Shaping a nanobody against an IS200/IS605 family transposase

The target was an IS200/IS605 family transposase from Chloroflexota, or possibly one domain of it, and the binder was a nanobody. Every structure and binding outcome described here was computed, and none was measured.

Target sequence: MAFWYCYYHFIWSTYQRAPLLEANLEALVHVWIRDKSSALEAEVLAVNGTETHVHVAASVPPKISPAEWVRNVKGFTAHEANSRFPDLLERFRWQSGYGVLTISPRHVDYVVNYVNRQKQHHAENTLNPNFERIALDSDQ

Starting nanobody: QVQLQESGGGLVQPGGSLRLSCAASGDIFRFAILGWYRQSPGKQRELVATIDKKDVTDHVYSVKGRFTISRENAKNAWYLQMNSLKPEDTGVYYCHAWDSRLRSSWGQGTQVTVSS

The two are predicted to dock like this:
Amino acid sequence: MAFWYCYYHFIWSTYQRAPLLEANLEALVHVWIRDKSSALEAEVLAVNGTETHVHVAASVPPKISPAEWVRNVKGFTAHEANSRFPDLLERFRWQSGYGVLTISPRHVDYVVNYVNRQKQHHAENTLNPNFERIALDSDQ
Amino acid sequence: QVQLQESGGGLVQPGGSLRLSCAASGDIFRFAILGWYRQSPGKQRELVATIDKKDVTDHVYSVKGRFTISRENAKNAWYLQMNSLKPEDTGVYYCHAWDSRLRSSWGQGTQVTVSS
């Protein structure tokens, strides 16, 4: 038996930042993120993003690494998108890589609010760069 | 083109129920996913629920346990049963469908107002 508070902010993007997350598909993908996270015994506190990327604030049990959570969620959602829409002109793909930060318990509400306002932040240029970093796939 | 028309909206007290219907003018088998969206005042339109050809449903977390999407293929129709309604459920509800290429078809909307 363990006491834990393990909160994370995750960010990842579509393949080559293609605008694959049109509003209707984005909404389904967000539902699928919540569903898969729940199956991993994690809790999504907020999910949002734009046509090209996704932010998730989540509580993840210590037995599941951030990398495992991301791998499962990205894999499931890409599979669902392509399975439900088999005639897409461009198959749905995520870009390899992601960003993750831990969240202290007292900052959870701030991060949840930041995630929930993603589209507003992009429209108003009020982004916090610490929450916008995606791993450098140093294929540079 | 298939036309979509909502019905069943109205004014209801908190805790009440409504059933929305979407009637399609043609064959809904062409659609990969059927759904409902809503738009609250001053907010963007948001997904509420979907149902696919295998009757697999998805509901957004704010309505899980309270709303249920269903379909009747023989009637070219699908429905949203809304229970335990709250003031924050107030908005215009749109039926919606995706084809297999993710192209959208929309209804005209029906107003749902939840107020005491």
């Amino acid at each position: 038996m363990a006491f834990w508070y393990c909160y994370y902010h995750f960010i990842w993007s579509t393949y080559q930042r293609a605008p694959l997350l049109e509003a209707n598909l984005e909404a389904l993908v967000h539902v699928w993120i919540r569903d898969k996270s729940s199956a991993l015994e994690a809790e999504v506190l907020a999910v949002n993003g734009t046509e090209t990327h996704v932010h998730v604030a989540a509580s993840v049990p210590p037995k599941i690494s951030p990398a495992e959570w991301v791998r499962n969620v990205k894999g499931f959602t890409a599979h669902e998108a392509n399975s439900r829409f088999p005639d897409l002109l461009e198959r749905f793909r995520w870009q390899s890589g992601y960003g993750v930060l831990t969240i202290s318990p007292r900052h959870v509400d701030y991060v949840v609010n930041y995630v929930n306002r993603q589209k507003q932040h992009h429209a108003e240029n009020t982004l916090n760069p610490n929450f916008e970093r995606i791993a450098l796939d140093s294929d540079q | 083109q298939v036309q979509l028309q909502e019905s069943g909206g109205g004014l209801v007290q908190p805790g009440g129920s409504l059933r929305l219907s979407c009637a399609a003018s043609g064959d809904i088998f062409r659609f990969a996913i059927l759904g409902w969206y809503r738009q609250s005042p001053g907010k963007q339109r948001e997904l509420v629920a979907t149902i696919d050809k295998k009757d697999v449903t998805d509901h957004v977390y704010s309505v899980k346990g309270r709303f249920t999407i269903s379909r009747e293929n023989a009637k070219n129709a699908w429905y949203l049963q809304m229970n335990s309604l709250k003031p924050e459920d107030t908005g215009v509800y749109y039926c919606h469908a995706w084809d297999s290429r993710l192209r959208s078809s929309w209804g005209q909307g029906t107003q749902v107002t939840v107020s005491s």

Numbering is sequential along each chain and follows no antibody scheme. The site on the target had a hydrophobic middle, formed by Leu25, Leu28, Val31 and Trp32 on a helix and Phe85 and Leu88 on a loop. Around it lay polar and charged residues, including Asn24, Asp35, Glu80, Arg84 and Asp87. The nanobody met this surface with its CDR loops and part of its framework. A script chose the swaps, applying each set to the running best, initially the starting design.

Trial 1 was Val56Tyr/Asp58Tyr/Arg101Tyr. In CDR2, Val56 had grazed target Arg84, while Asp58 had formed a salt bridge with that arginine and lain against target Val31, near the like-charged Asp35. Arg101 in CDR3 had rested on target Asp87. The predicted effect on binding, judged against the running best, was a large reduction. No reliable bound structure emerged. The lost salt bridge and the bulky rings were both plausible causes.

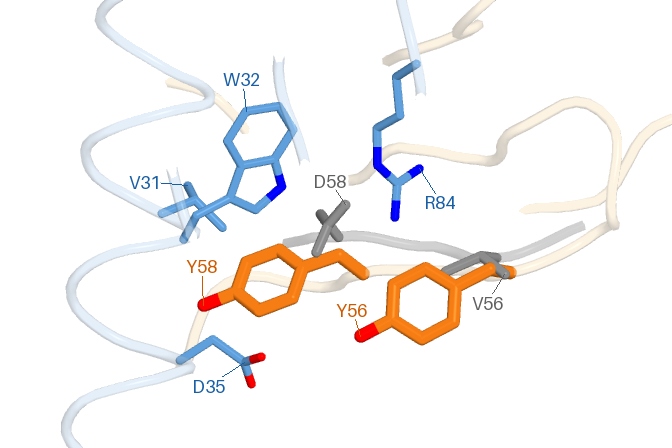
Asp58Tyr and Val56Tyr, with old side chains in gray and new ones in orange, beside target Val31, Trp32, Asp35 and Arg84 in blue. Each close-up shows one of several predicted models, with close polar atoms joined by dashes; the description keeps to bonds found in a majority of the models.

Trial 2 was Ile33Tyr/Asp58Thr. Ile33 in CDR1 had touched target Arg84 and Phe85, and Asp58 had paired with Arg84. When it came to these swaps, predicted binding got worse. The nanobody could not be placed with confidence. Threonine lacked the charge for the bridge and tyrosine may have crowded the interface, but their effects could not be separated.

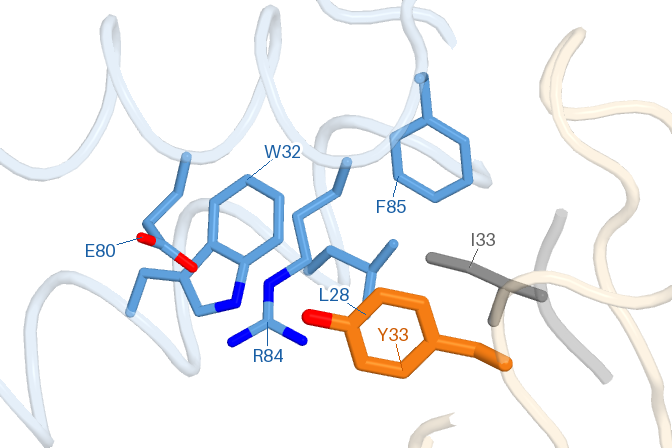
Ile33Tyr with target Leu28, Trp32, Glu80, Arg84 and Phe85.

Trial 3, Asp99Val/Arg101Val, changed CDR3, where Asp99 had brushed target Phe85 and Arg101 had leaned on target Asp87. In comparison to the running best, this binder showed a predicted loss of affinity. Its position on the target was uncertain, though removing a positive charge beside Asp87 may have contributed.

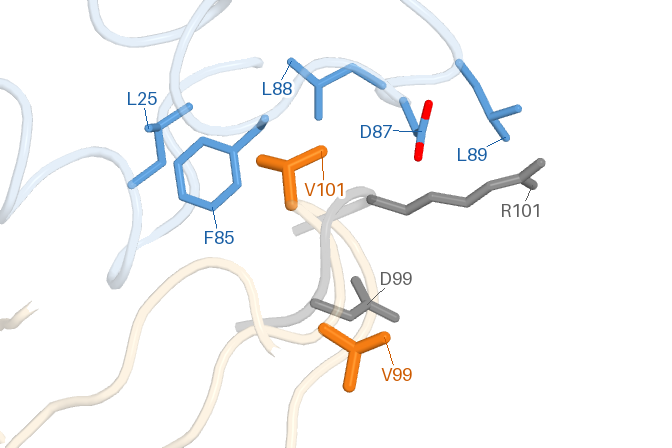
Arg101Val and Asp99Val, laid onto the earlier design's pose, near target Phe85, Asp87, Leu88 and Leu89.

Trial 4 was Asp58Glu alone, lengthening the acid that had bridged to target Arg84. The computed effect on binding was a reduction, and no dependable pose was found. Since the charge was unchanged, length probably mattered here. Glutamate may have fitted the arginine poorly or reached too near target Asp35.

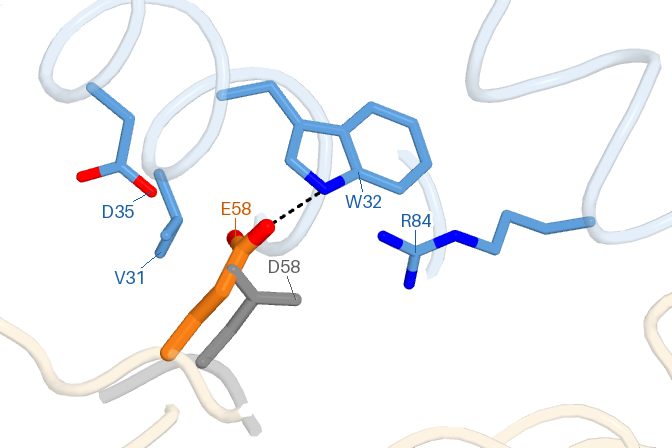
Asp58Glu with target Val31, Trp32, Asp35 and Arg84.

Trial 5 was Asp52Val/Trp98Met. Asp52 in CDR2 had made its own salt bridge with target Arg84, and Trp98 in CDR3 had covered target Asn24, Leu28 and Phe85. With this pair, modelled binding got worse. The new contacts could not be established. Losing the acid was a plausible cause, although this trial alone could not divide the blame.

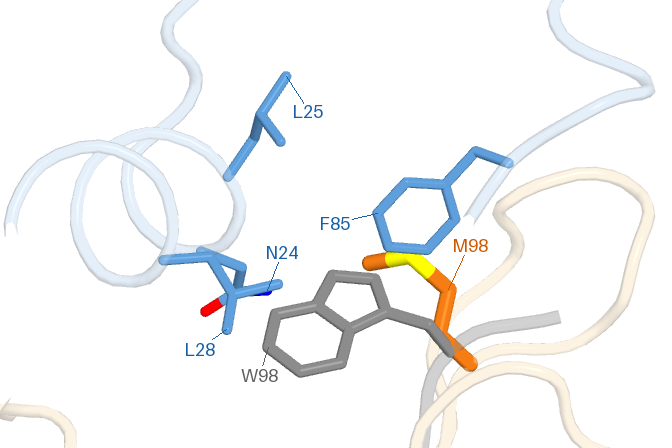
Trp98Met, superimposed on the earlier design's pose, with target Asn24, Leu25, Leu28 and Phe85.

Trial 6, Asp58Tyr/Trp98Ser/Arg101Met, replaced an acid paired with target Arg84, the ring over target Leu28 and Phe85, and the arginine against target Asp87. Compared with the running best, the variant showed a loss of predicted affinity. It had no trustworthy pose, perhaps because it gave up charge pairing and hydrophobic surface together.

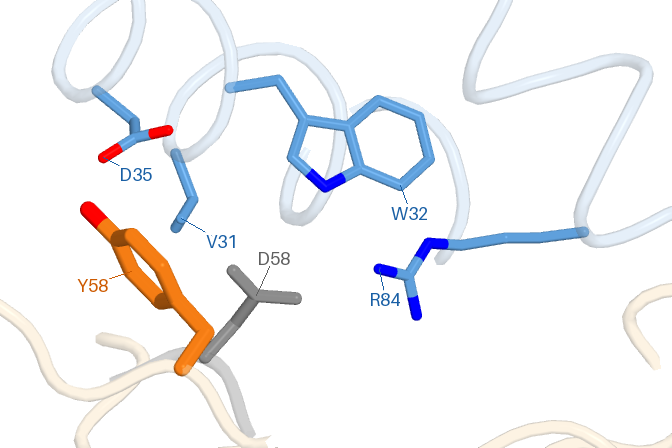
Asp58Tyr beside target Val31, Trp32, Asp35 and Arg84.

Trial 7 was Arg30Lys/Val56Gly. Arg30 in CDR1 had made no lasting contact, and Val56 had only skimmed target Arg84. The expected effect on binding was about neutral, so the starting design remained the running best. Lys30 likewise found no steady partner and Gly56 still skimmed Arg84, suggesting that the valine had contributed little. A backbone hydrogen bond between binder Ser100 and target Asp87 disappeared without evident cost.

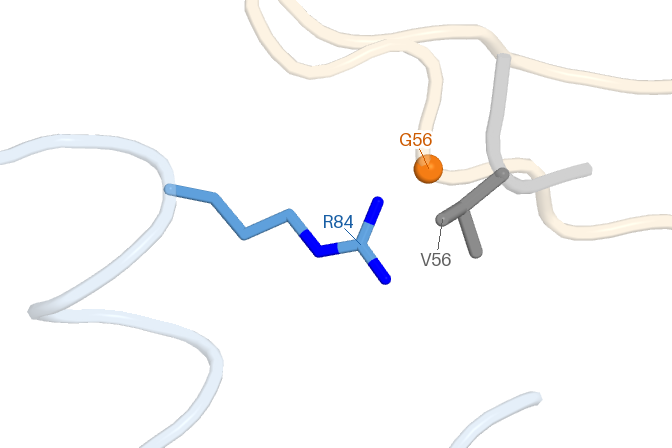
Val56Gly beside target Arg84.

Trial 8 was Asp52Tyr, replacing a salt-bridge partner of target Arg84. When it came to this swap, predicted binding got worse, and the complex could not be modelled reliably. As a lone swap, it suggested that an aromatic ring was a poor substitute for an acid beside the arginine.

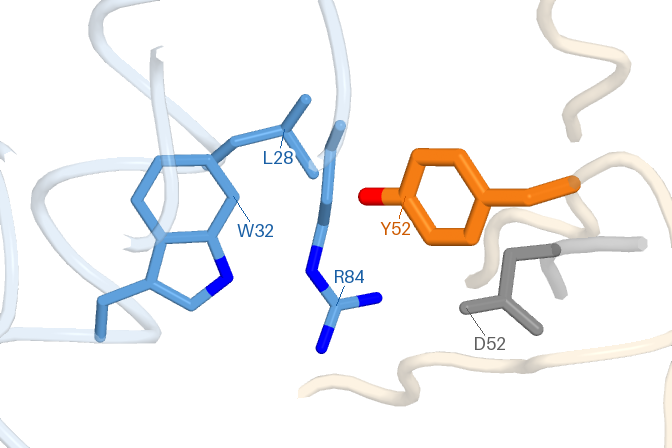
Asp52Tyr with target Leu28, Trp32 and Arg84.

Trial 9 was Phe29Ser/Val56Lys. Phe29 in CDR1 had lacked any steady contact, and Val56 had scarcely reached target Arg84. In comparison to the running best, this binder showed a predicted gain in affinity, and both swaps were carried forward. Lys56 formed a salt bridge with target Glu80, despite lying near the positive Arg84. Ser29 gained no contact, so the bridge was the likelier explanation, though it was not tested alone.

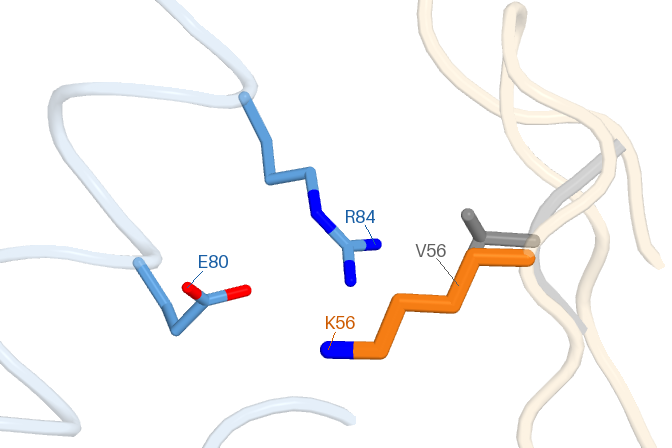
Val56Lys with target Glu80 and Arg84.

Trial 10 was Asp52Gly/Ser100Asp. Asp52 had lain against target Arg84 in a salt bridge. Ser100 in CDR3 had touched target Pro86 and Asp87, with hydrogen bonding to the latter that included a link between backbones. The predicted effect on binding was a large reduction. No convincing pose remained. The pair probably removed an attraction to Arg84 while adding a repulsion from Asp87.

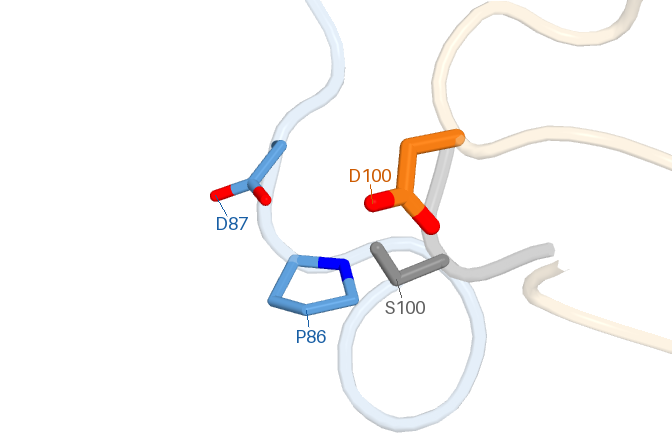
Ser100Asp with target Pro86 and Asp87.

Trial 11 was Lys56Leu/Ser100Asp/Ser104Thr. Lys56 had paired with target Glu80, while Ser100 and Ser104 in CDR3 had hydrogen-bonded to target Asp87 and Asn24, respectively. Here, computed binding got much worse, and the docking was uncertain. Again a salt bridge had been removed and an acid placed by Asp87, either of which could have hurt.

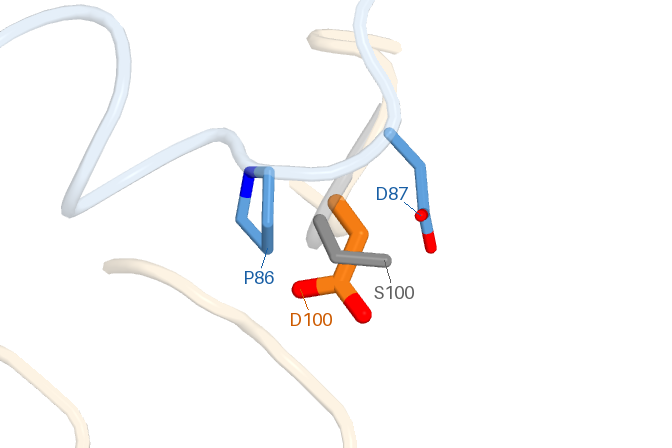
Ser100Asp beside target loop residues Pro86 and Asp87.

Trial 12 was Trp98Met/Ser100Thr. Trp98 had sat on target Asn24, Leu28 and Phe85, and Ser100 on target Pro86 and Asp87. Relative to the running best, the variant showed a gain in modelled affinity, and both swaps were kept. Met98 retained Asn24 and Phe85 but not Leu28. Thr100 touched and hydrogen-bonded to Asp87, without the backbone bond or the Pro86 contact. Elsewhere, binder His96 met target Asn24 and binder Ile33 left target Arg84. These contacts did not readily explain the gain. Methionine was evidently acceptable here, however, which pointed toward Asp52Val as the problem in trial 5.

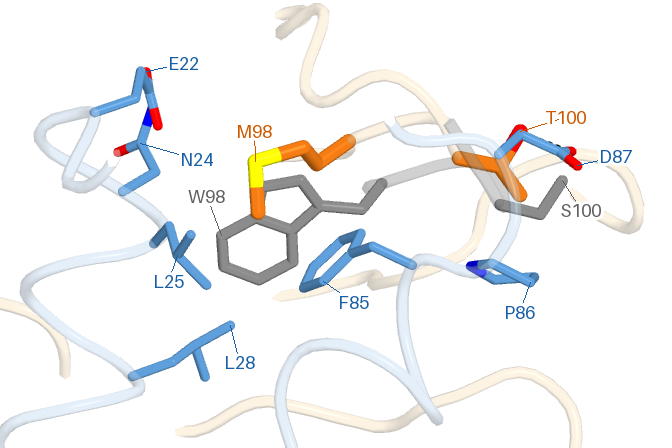
Ser100Thr and Trp98Met near target Asn24, Leu28, Phe85, Pro86 and Asp87.

Trial 13 was Met98Leu/Asp99Ser/Thr100Leu. Met98 had contacted target Asn24 and Phe85, Asp99 had grazed Phe85, and Thr100 had bonded to target Asp87. The predicted effect, judged against the running best, was a large reduction in binding. Leu98 and Ser99 kept their predecessors' contacts, but Leu100 only brushed the stretch from target Arg84 to Leu88. Leucine has no hydroxyl, so the lost hydrogen bond was the leading suspect.

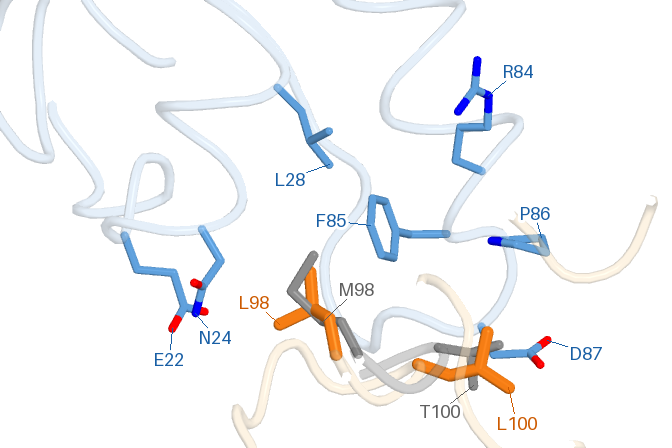
Thr100Leu and Met98Leu near target Asn24, Arg84, Phe85, Pro86 and Asp87.

Trial 14 was Thr50Asp/Ser104Gln. Thr50 in CDR2 had rested on target Leu28, and Ser104 had hydrogen-bonded to target Asn24. With these swaps, expected binding got much worse, and no reliable complex emerged. Burying a charge against leucine was probably costly, and the longer glutamine may also have fitted badly.

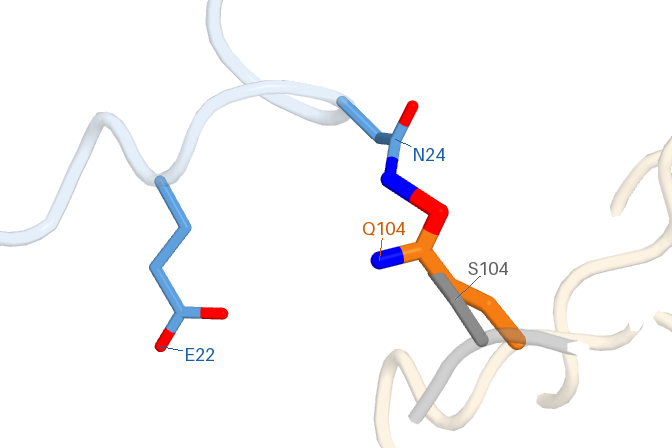
Ser104Gln with target Glu22 and Asn24.

Trial 15 was Ile33Val, at a residue that by then touched target Leu28 and Phe85. In comparison to the running best, the binder showed a predicted gain in affinity, and the swap was retained. Val33 kept only the Phe85 contact. Trimming a carbon may have relieved crowding, a reading consistent with the poorer Tyr33 variant in trial 2.

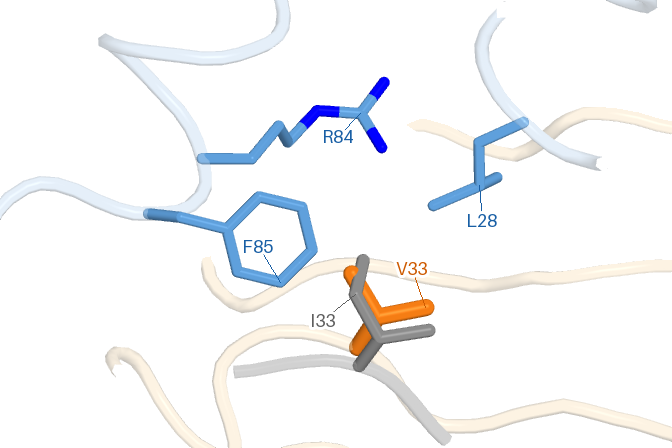
Ile33Val with target Leu28, Arg84 and Phe85.

Trial 16 was Asp52Glu/His96Ile/Leu102Ile. Asp52 had bridged to target Arg84. In CDR3, His96 had touched target Asn24, and Leu102 had nestled against target Leu25, Phe85 and Leu88. The computed effect on binding was an improvement, and all three swaps were carried forward. Ile102 kept those hydrophobic contacts and also reached target Glu22 and Asn24. Glu52 lay against Arg84 without a salt bridge, and Ile96 hardly met Asn24. Binder Asp58 lost its contact with target Val31, and binder Ser104 its bond to Asn24. Broader packing by Ile102 may have outweighed these losses, but no variant isolated it.

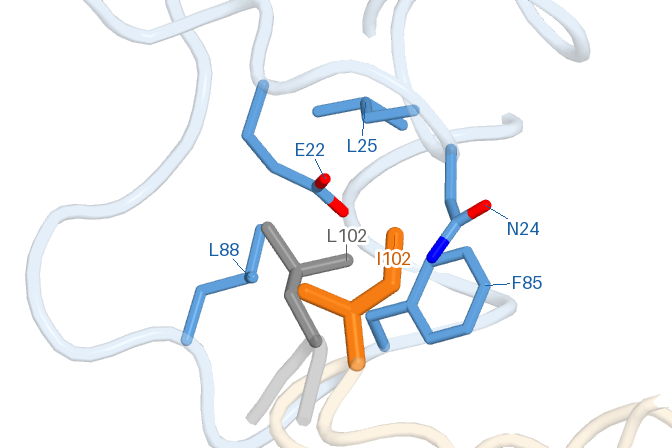
Leu102Ile with target Glu22, Asn24, Leu25, Phe85 and Leu88.

Trial 17 was Glu52Arg/Lys56Arg. Glu52 had rested on target Arg84, and Lys56 had paired with target Glu80 close by. When it came to this pair, predicted binding got far worse. The pose was unreliable, but repulsion between the new arginines and Arg84 seemed a likely cause.

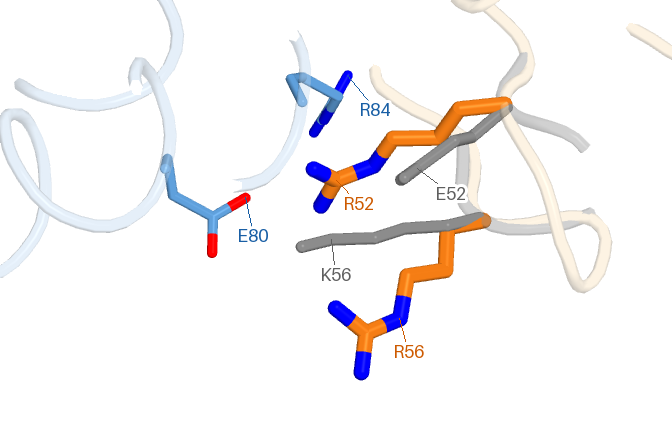
Glu52Arg and Lys56Arg, laid onto the earlier design's pose, with target Glu80 and Arg84.

The overall best was the design from trial 16, carrying Phe29Ser/Ile33Val/Asp52Glu/Val56Lys/His96Ile/Trp98Met/Ser100Thr/Leu102Ile. It was predicted to bind far better than the start. In its confidently modelled interface, binder Thr100 also had the target Pro86 contact and the backbone bond to Asp87.

Final nanobody: QVQLQESGGGLVQPGGSLRLSCAASGDISRFAVLGWYRQSPGKQRELVATIEKKDKTDHVYSVKGRFTISRENAKNAWYLQMNSLKPEDTGVYYCIAMDTRIRSSWGQGTQVTVSS

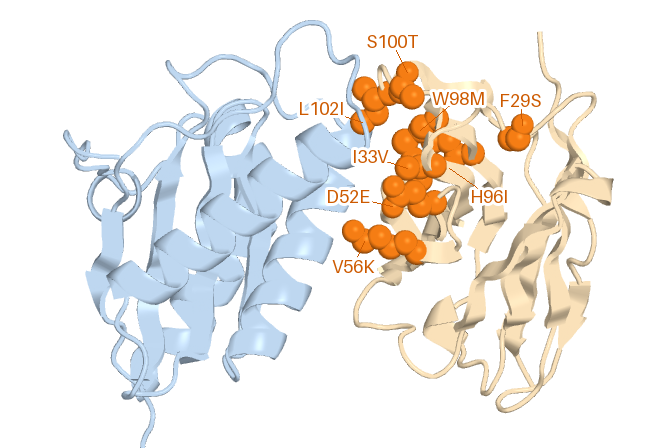
The whole final complex, with the target in pale blue, the binder in pale orange and side chains that differ from the start as orange spheres.

Taken together, the predictions favored acids around target Arg84, with aspartate at binder position 58 and aspartate or glutamate at 52, alongside a lysine at 56 to reach target Glu80. Against the target's hydrophobic middle they favored moderately sized nonpolar side chains, namely binder Val33, Met98 and Ile102, with Leu47 and Thr50 on target Leu28. At target Asp87 they favored a small hydroxyl side chain at binder position 100, with Arg101 retained beside it. Framework Tyr37 and Lys64 bonded to target Asn24 and Asp35, respectively, but were never varied.

The predictions disfavored designs that removed the acid at binder position 52, replaced Asp58 even with glutamate, put tyrosine at 33, introduced an acid at 50 or 100, or placed leucine at 100. Of these warnings, only those for positions 52 and 58 had support from single swaps; the rest were inferred from combinations.